# Recognition of a DUF968 protein by a nanobody

A tryptophan on the last helix of the target, a DUF968 domain-containing protein, meets all three binding loops (CDRs) of the starting nanobody. A phenylalanine lies one helical turn away, and polar and charged residues border the pair.

Target sequence: MGGNLANSKAESDYMSAVASLGCIACRKMGYEGTPAEIHHIGNRTMGKRSSNYDTIPLCPIHHRTGPDAVHMNKKVFEAQFGTELELLKETVELLKIWRDSFV

Starting binder sequence: EVQLVESGGGLVKPGGSLRLSCAASGFTFSTAAMAWFRQAPGKEREFVSAIFNGRITYYADSVKGRFTISRDNAKNSLYLQMNSLRAEDTAVYYCAAVRLLLIKSKNTPIKVWGQGTLVTVSS

Modelled complex:
């Protein structure tokens, strides 16, 4: 379990930080702090090869259940909030801003 | 309105312990990044510890192993358990929150500070 623990901790810490940002779709609507789940973005060229670092934070409504959720209608989702790749870039930028705010 | 109110400071002998609390209101606490800073007399305010959620914590080297940051999201409270206190830990301790707000289509860090609680470590 040592090797899994080492990789698992770094990836787990990253995804926890992503979730702590709150839903990125809600942020684009002007709301902060909406509790979020982890969404692995789809890089279609690799199928299911999204890494745990290719994750964005989405609330259940924007992730799975709402009419504009990424799992319900990806085209509507992306037209409203940006492509998954754009949101990933924004997620990484937010994490950097957040970490830099303390150190 | 965002408010952070620290408590639990006081006078303690070297080697002793104190637990600081910070009561938060006016924002969604569970997804906020929270931190403790301190300012000793005549010195600049310095980082002590931060917690992003219940799993991700950071500590200044000077307090690592002696201080433990924690949070209780149900009570909107941040804590700092301080053990093995030393004279150099004497300072005003500040609770801080970092909010990321969308201003002019740009995510902007806004740091909010409490008023501080005094910790004195003296014989």
């Amino acid at each position: 379990m040592g090797g899994n623990l080492a990789n698992s901790k770094a990836e787990s810490d990253y995804m926890s930080a992503v979730a702590s940002l709150g839903c990125i779709a809600c942020r684009k609507m002007g709301y902060e702090g909406t509790p979020a789940e982890i969404h692995h973005i789809g890089n279609r060229t690799m199928g299911k090869r999204s890494s745990n670092y290719d994750t964005i934070p989405l609330c259940p409504i924007h992730h799975r259940t709402g009419p504009d959720a990424v799992h319900m209608n990806k085209k509507v989702f992306e037209a409203q909030f940006g492509t998954e790749l754009e949101l990933l870039k924004e997620t990484v930028e937010l994490l950097k801003i957040w970490r830099d705010s303390f150190v | 309105e965002v408010q952070l109110v620290e408590s639990g400071g006081g006078l303690v002998k070297p080697g002793g312990s104190l637990r600081l609390s910070c009561a938060a209101s006016g924002f969604t606490f569970s997804t906020a990044a929270m931190a403790w800073f301190r300012q000793a007399p005549g010195k600049e305010r310095e980082f002590v510890s931060a917690i992003f959620n219940g799993r991700i914590t950071y500590y200044a080297d000077s307090v690592k192993g002696r201080f433990t940051i924690s949070r209780d999201n149900a009570k909107n409270s941040l804590y700092l358990q301080m053990n093995s206190l030393r004279a150099e830990d004497t300072a005003v301790y500040y609770c801080a929150a970092v909010r990321l707000l969308l201003i002019k289509s740009k995510n902007t860090p806004i740091k909010v500070w409490g008023q501080g609680t005094l910790v004195t470590v003296s014989s």

These two aromatic residues are target W98 and F102. Each variant below edits the incumbent, the best binder so far, and is compared with it. All structures and outcomes come from computation, not from experiment.

## 1. Positions 32 and 58

A to L at position 32 with Y to E at position 58 is predicted to render the binder neither more nor less potent. In CDR2, E58 turns a glancing contact with target R99 into a salt bridge, while L32 in CDR1 only grazes target W98, as alanine did. The charge pair may barely repay the cost of shedding water. The starting design remains the incumbent.

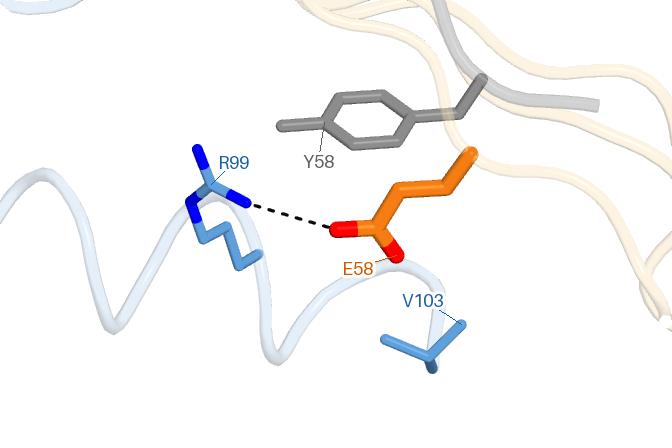
Y to E at position 58 near target R99 and V103, with the old side chain gray, the new one orange and target residues blue. Throughout, dashed lines are the polar contacts of just the one model drawn; a bond that most other predictions lack is treated as absent in the text.

## 2. Positions 56 and 99

Carrying I to L at position 56 and R to K at position 99, the binder is about unchanged in predicted binding. In CDR2, leucine covers target D13 and A17 as its isomer did. In CDR3, lysine keeps the positive charge but loses the salt bridge to target E32, suggesting that the bridge itself is dispensable here. Neither edit is kept.

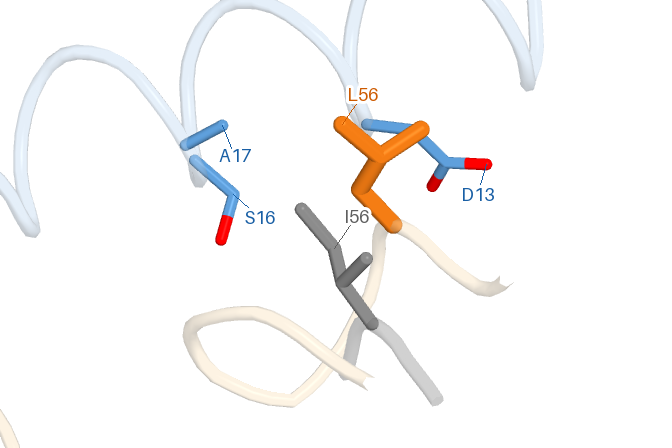
I to L at position 56, with target D13, S16 and A17.

## 3. Positions 33 and 56

Changing A to S at position 33 and I to L at position 56 seems to do nothing for modelled binding. In CDR1, serine retains target W98 but lets go of F102, while binder L56 lies against target S16 and A17 instead of D13 and A17. These conservative edits appear tolerated but are not retained.

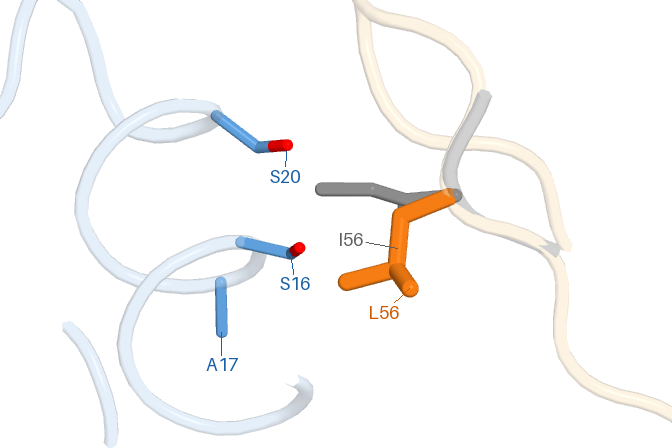
I to L at position 56 by target S16, A17 and S20, with the old binder laid onto the new pose.

## 4. Positions 33 and 55

Note on A to F at position 33 with R to H at position 55: predicted binding stays put. The phenyl ring touches target W98 and F102, which alanine already reached, and histidine gives up arginine's faint contacts with target S12, D13 and S16. Polar bonds to target S20 and E32 also disappear, perhaps offsetting any extra burial. The incumbent stands.

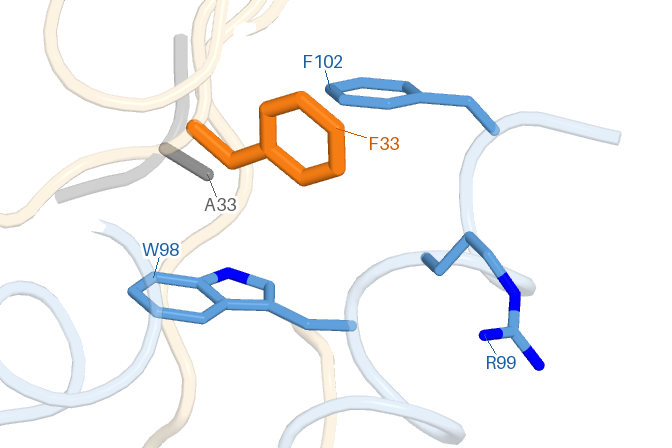
A to F at position 33, with target W98, R99 and F102.

## 5. Positions 101 and 107

In terms of binding, L to Y at position 101 with N to D at position 107 is expected to make the binder inferior to the incumbent. The original CDR3 residues rest on target E32 and L94, respectively. The variant cannot be placed reliably on the target, so contacts offer no explanation, and it is dropped.

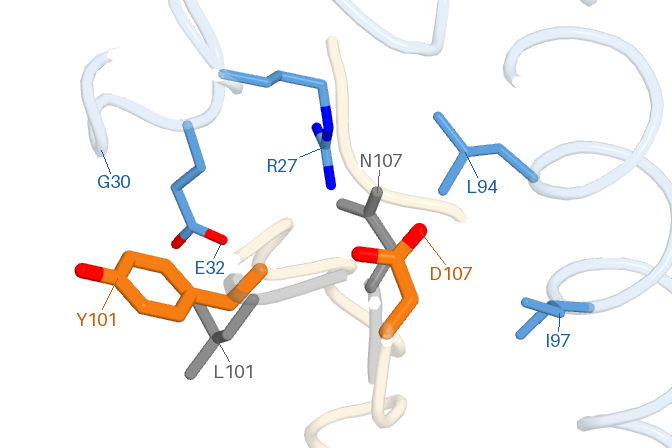
L to Y at position 101 and N to D at position 107, with target R27, E32 and L94.

## 6. Positions 52 and 56

F to L at position 52 with I to Y at position 56 renders the binder far more potent in prediction. Binder F52 lay against target W98 and F102, whereas L52 fits among target A17, S20 and W98. Binder Y56 keeps target A17, trades D13 for W98 and hydrogen-bonds to target R99. Relocating the aromatic ring plausibly helps CDR2 span two target helices, although neither edit is tested alone. Both enter the incumbent.

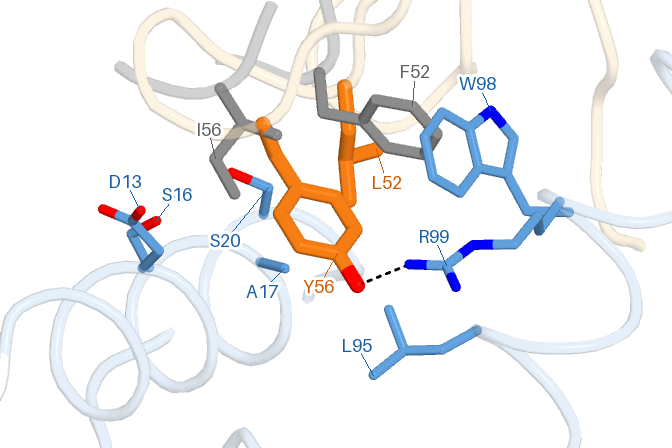
F to L at position 52 and I to Y at position 56, with target A17, S20, W98 and R99.

## 7. Positions 56 and 105

Carrying Y to T at position 56 and S to G at position 105, the binder is greatly impaired in computed binding. Threonine surrenders tyrosine's contacts with target A17, W98 and R99 and merely brushes D13 and S16. Binder position 105 has no lasting contact either way, though glycine might loosen CDR3. Both edits are discarded.

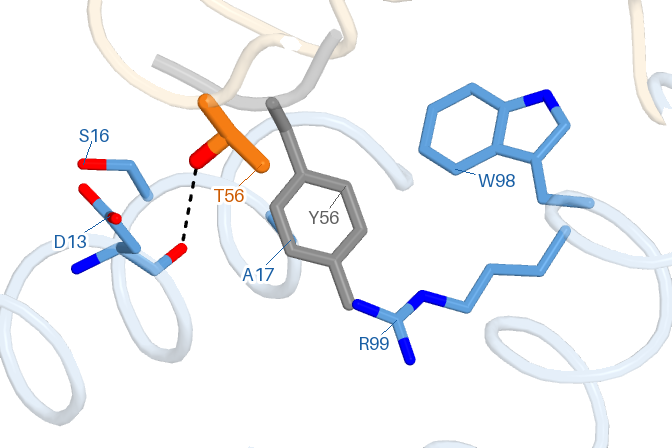
Y to T at position 56, with target D13, S16, A17, W98 and R99.

## 8. Positions 34 and 109

Changing M to Y at position 34 and P to R at position 109 seems to hurt predicted binding badly. Binder M34 scarcely reached the target, while P109 sat on target I97. No dependable pose emerges to explain the loss, but tyrosine could crowd the nanobody core, and removing proline could relax CDR3. The incumbent stays.

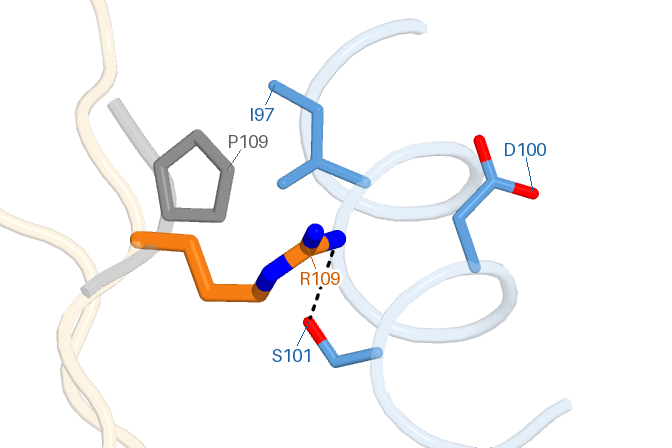
P to R at position 109, with target I97, D100 and S101.

## 9. Positions 31 and 52

Note on T to R at position 31 with L to I at position 52: modelled binding goes down sharply. Binder T31 nestled against target L21 and G33, whereas arginine skims the surface without settling, probably because it is too long. Isoleucine keeps target A17 and W98 but loses S20, and binder Y56 leaves target W98. Neither edit survives.

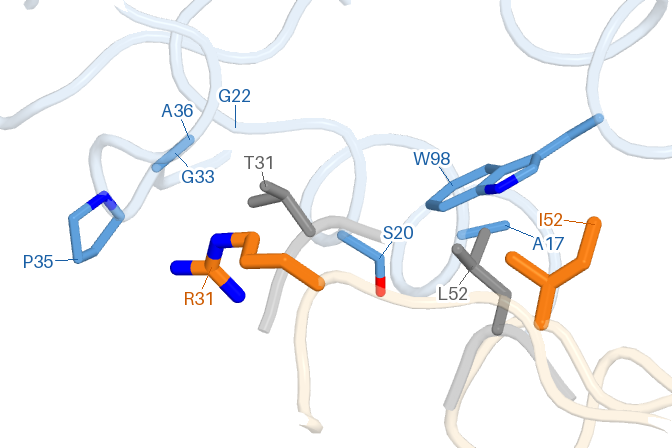
T to R at position 31 and L to I at position 52, with target A17, S20, G33 and W98.

## 10. Positions 33 and 98

For predicted binding, A to L at position 33 with V to L at position 98 makes the binder far inferior to the incumbent. Binder L33 finds no partners beyond target W98 and F102, and binder L98 keeps target F102 but loses S101. Binder Y56 and L100 also lose packing, which suggests crowding around the target's aromatic pair. The edits are set aside.

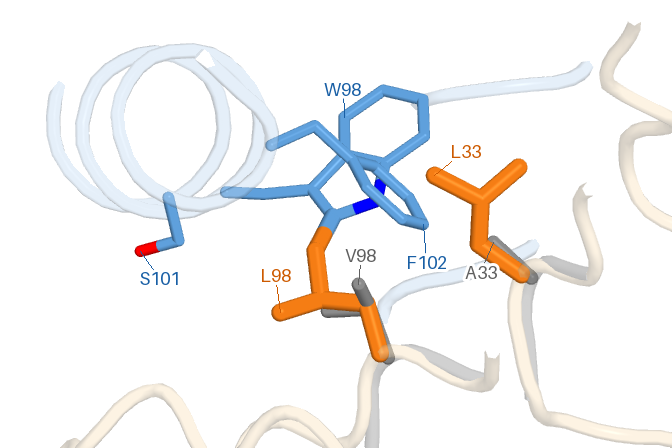
A to L at position 33 and V to L at position 98 by target W98, S101 and F102, with the old binder laid onto the new pose.

## 11. Positions 99 and 101

R to M at position 99 with L to H at position 101 is computed to render the binder much less potent. Methionine forfeits the salt bridge to target E32, while histidine keeps leucine's contact there and adds a hydrogen bond. Since lysine at 99 was tolerated without the bridge, the cost may lie in losing the positive charge or the leucine. The incumbent holds.

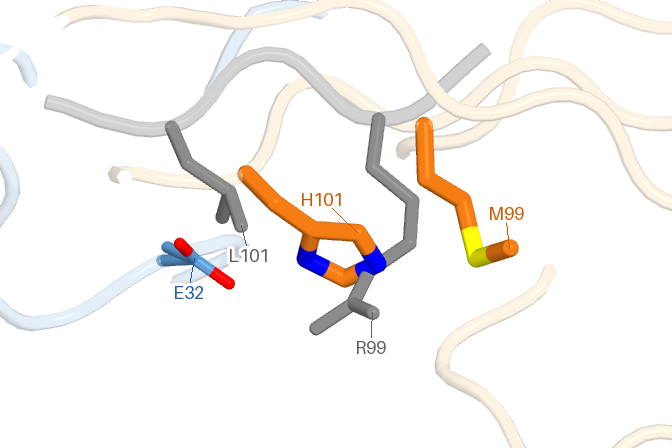
R to M at position 99 and L to H at position 101, with target E32.

## 12. Positions 28 and 101

Carrying T to L at position 28 and L to F at position 101, the binder is strongly impaired in predicted binding. Phenylalanine still lies on target E32, but binder L28 loses that residue, and binder T31 leaves target L21 and G33. CDR1 appears to disengage, though either edit could be responsible. Both are dropped.

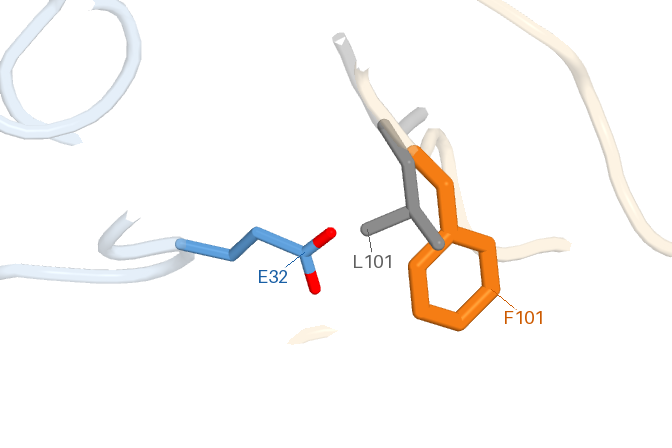
L to F at position 101, with target E32.

## 13. Positions 33 and 107

Changing A to G at position 33 and N to W at position 107 seems to help modelled binding. Where asparagine touched only target L94, tryptophan also lies along target R27 and K28 and hydrogen-bonds to E90. An indole suits such a patch, offering a broad face to long side chains and an NH to a carboxylate. Glycine largely withdraws from target W98 and F102, and the backbone of binder T31 gains a bond to target R27. Both edits are carried forward.

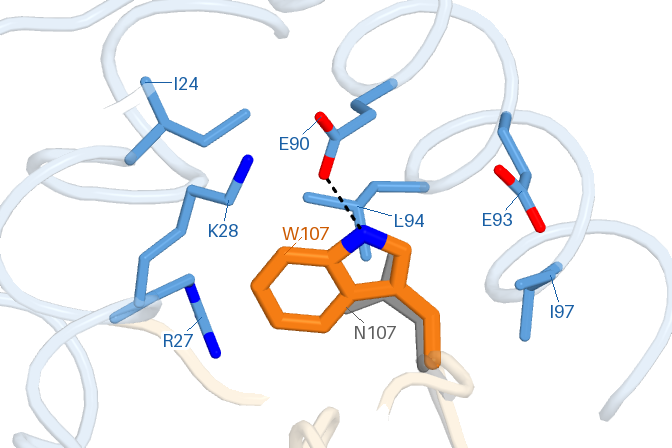
N to W at position 107, with target R27, K28, E90 and L94.

## 14. Positions 53 and 56

Note on N to D at position 53 with Y to N at position 56: predicted binding goes up. In the incumbent, Y56 by now rests only on target D13 and A17. Asparagine keeps the D13 contact and bonds to its backbone. Binder D53 sits against target S16 and retains a hydrogen bond to it, giving up those to its backbone and to target S20. Compact polar groups apparently suit this helix face, and the pair joins the incumbent.

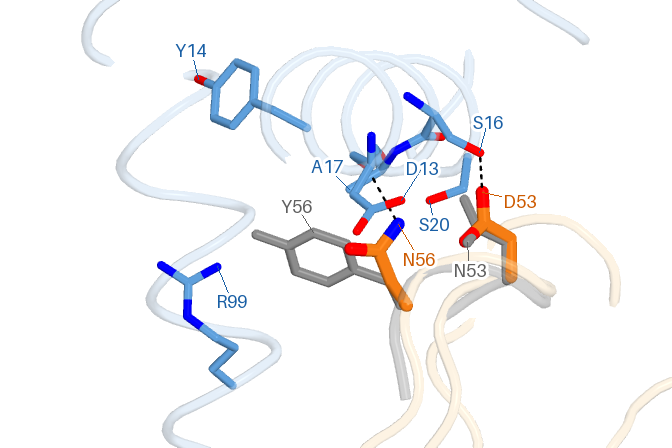
N to D at position 53 and Y to N at position 56, with target D13, S16, A17 and S20.

## 15. Positions 31 and 109

In terms of binding, T to I at position 31 with P to L at position 109 is expected to leave the binder inferior to the incumbent. Isoleucine preserves packing against target L21 and G33, but the hydrogen bonds from this position to target R27 and E32 vanish. Leucine adds target S101 to proline's I97 contact, yet lacks its rigidity. Either loss could matter, and neither edit is kept.

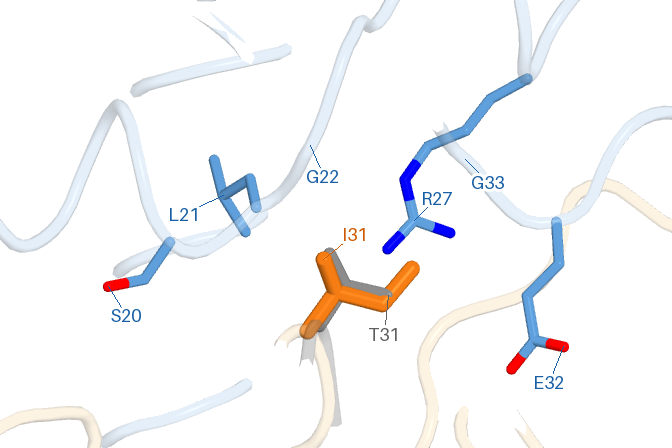
T to I at position 31, with target L21, R27, E32 and G33.

## 16. Positions 53 and 107

D to N at position 53 with W to N at position 107 is predicted to render the binder far less potent. Binder N53 recovers bonds to target S20 and the S16 backbone. Binder N107 touches target L94 and bonds to R27, but loses the indole's packing along R27 and K28 and its bond to E90. That lost coverage is a likely cause. The incumbent is retained.

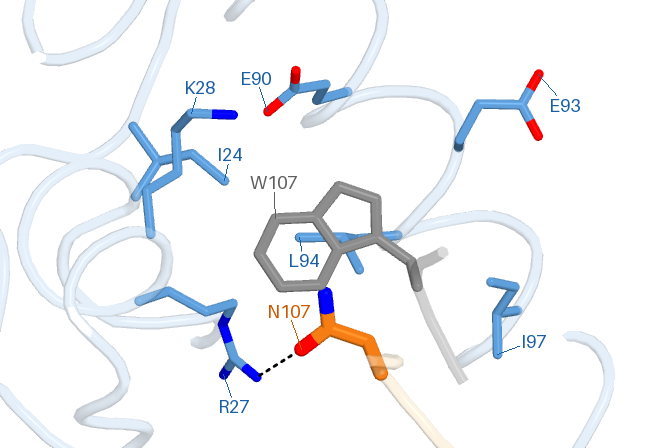
W to N at position 107, with target R27, K28, E90 and L94.

## 17. Positions 56 and 107

Carrying N to I at position 56 and W to N at position 107, the binder is severely impaired in computed binding. Isoleucine covers target D13 and A17 without the backbone bond, and binder N107 retains only target L94. Two large losses now share the removal of tryptophan, which implicates it without isolating it. The variant is discarded.

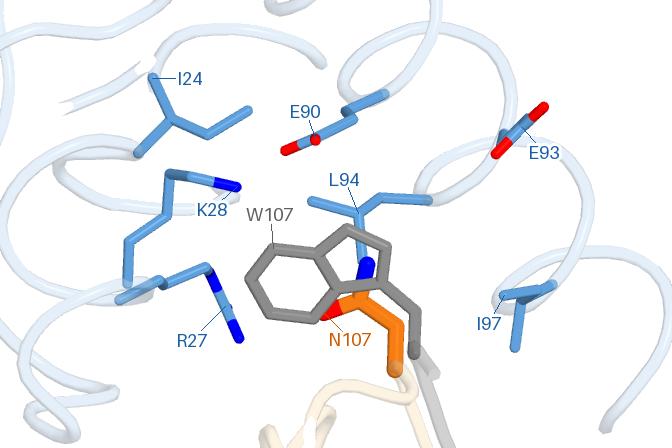
W to N at position 107, near target I24, R27, K28, E90 and L94.

## 18. Positions 35 and 56

Changing A to Y at position 35 and N to L at position 56 seems to hurt predicted binding. Tyrosine keeps target F102, adds S101 and bonds to the backbone of W98. Leucine spreads over target D13, S16 and A17 but loses the D13 backbone bond, and binder D53 shifts from target S16 to S20. Disturbing this polar network may outweigh the added contacts. The incumbent stays.

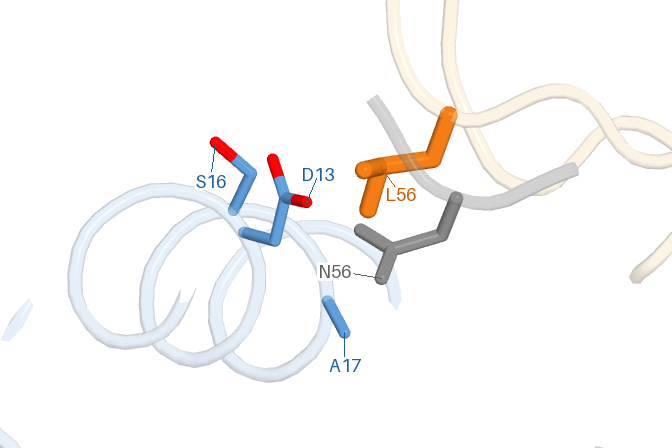
N to L at position 56, with target D13, S16 and A17.

## 19. Positions 33 and 53

Note on G to F at position 33 with D to T at position 53: modelled binding falls steeply. The ring presses on target L21 and W98, and threonine bonds to the backbone of target S20 instead of to S16. Binder T31 loses target L21, and binder T28 loses target E32 and G33. Phenylalanine was tolerated in variant 4, so any crowding presumably depends on the surrounding edits. Neither edit is adopted.

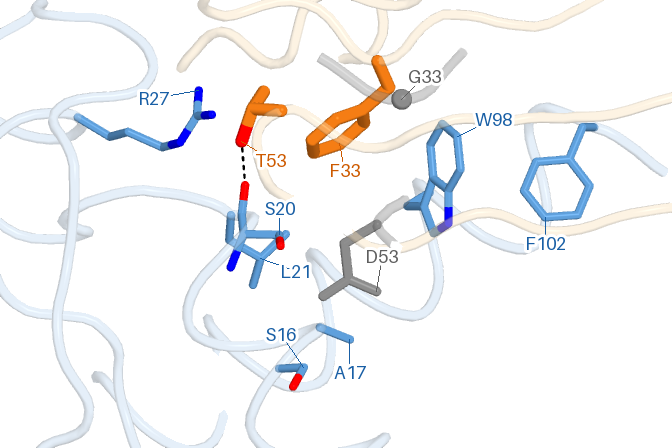
G to F at position 33 and D to T at position 53, with target S16, S20, L21 and W98.

## What this target wants

The best design is variant 14, predicted to bind far better than the start. It carries G33, L52, D53, N56 and W107.

Final binder sequence: EVQLVESGGGLVKPGGSLRLSCAASGFTFSTAGMAWFRQAPGKEREFVSAILDGRNTYYADSVKGRFTISRDNAKNSLYLQMNSLRAEDTAVYYCAAVRLLLIKSKWTPIKVWGQGTLVTVSS

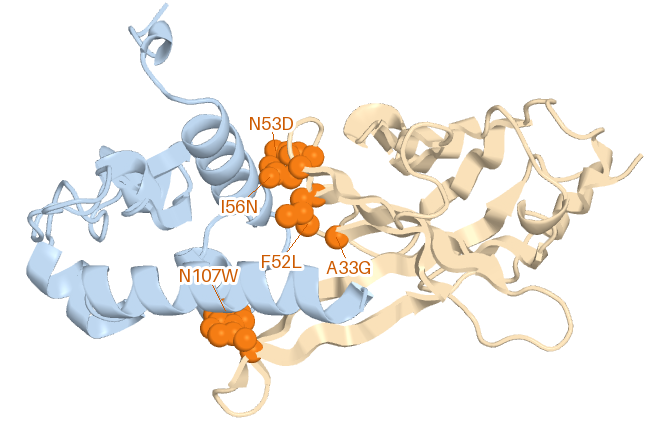
The final complex, with the target pale blue, the binder pale orange and side chains that differ from the start as orange spheres.

The predictions favor a hydrophobic center of mostly modest side chains. Binder L52, V98 and L100 meet target W98, while binder A35, F37, F47, A50 and V98 surround target F102. On one flank they favor tryptophan at binder position 107, across target R27, K28, E90 and L94. On the other they favor a polar CDR2, with D53, R55 and N56 facing target D13 and S16. At binder position 56, both gains involve a side chain that makes a hydrogen bond. Near target E32, they favor a small hydroxyl residue at binder position 31, a positive charge at 99 and leucine at 101.

The features to avoid, all inferred from paired edits, are rings at binder position 101, replacement of binder T31, W107 or P109, and added bulk at positions 33, 35 or 98 once CDR2 is remodelled.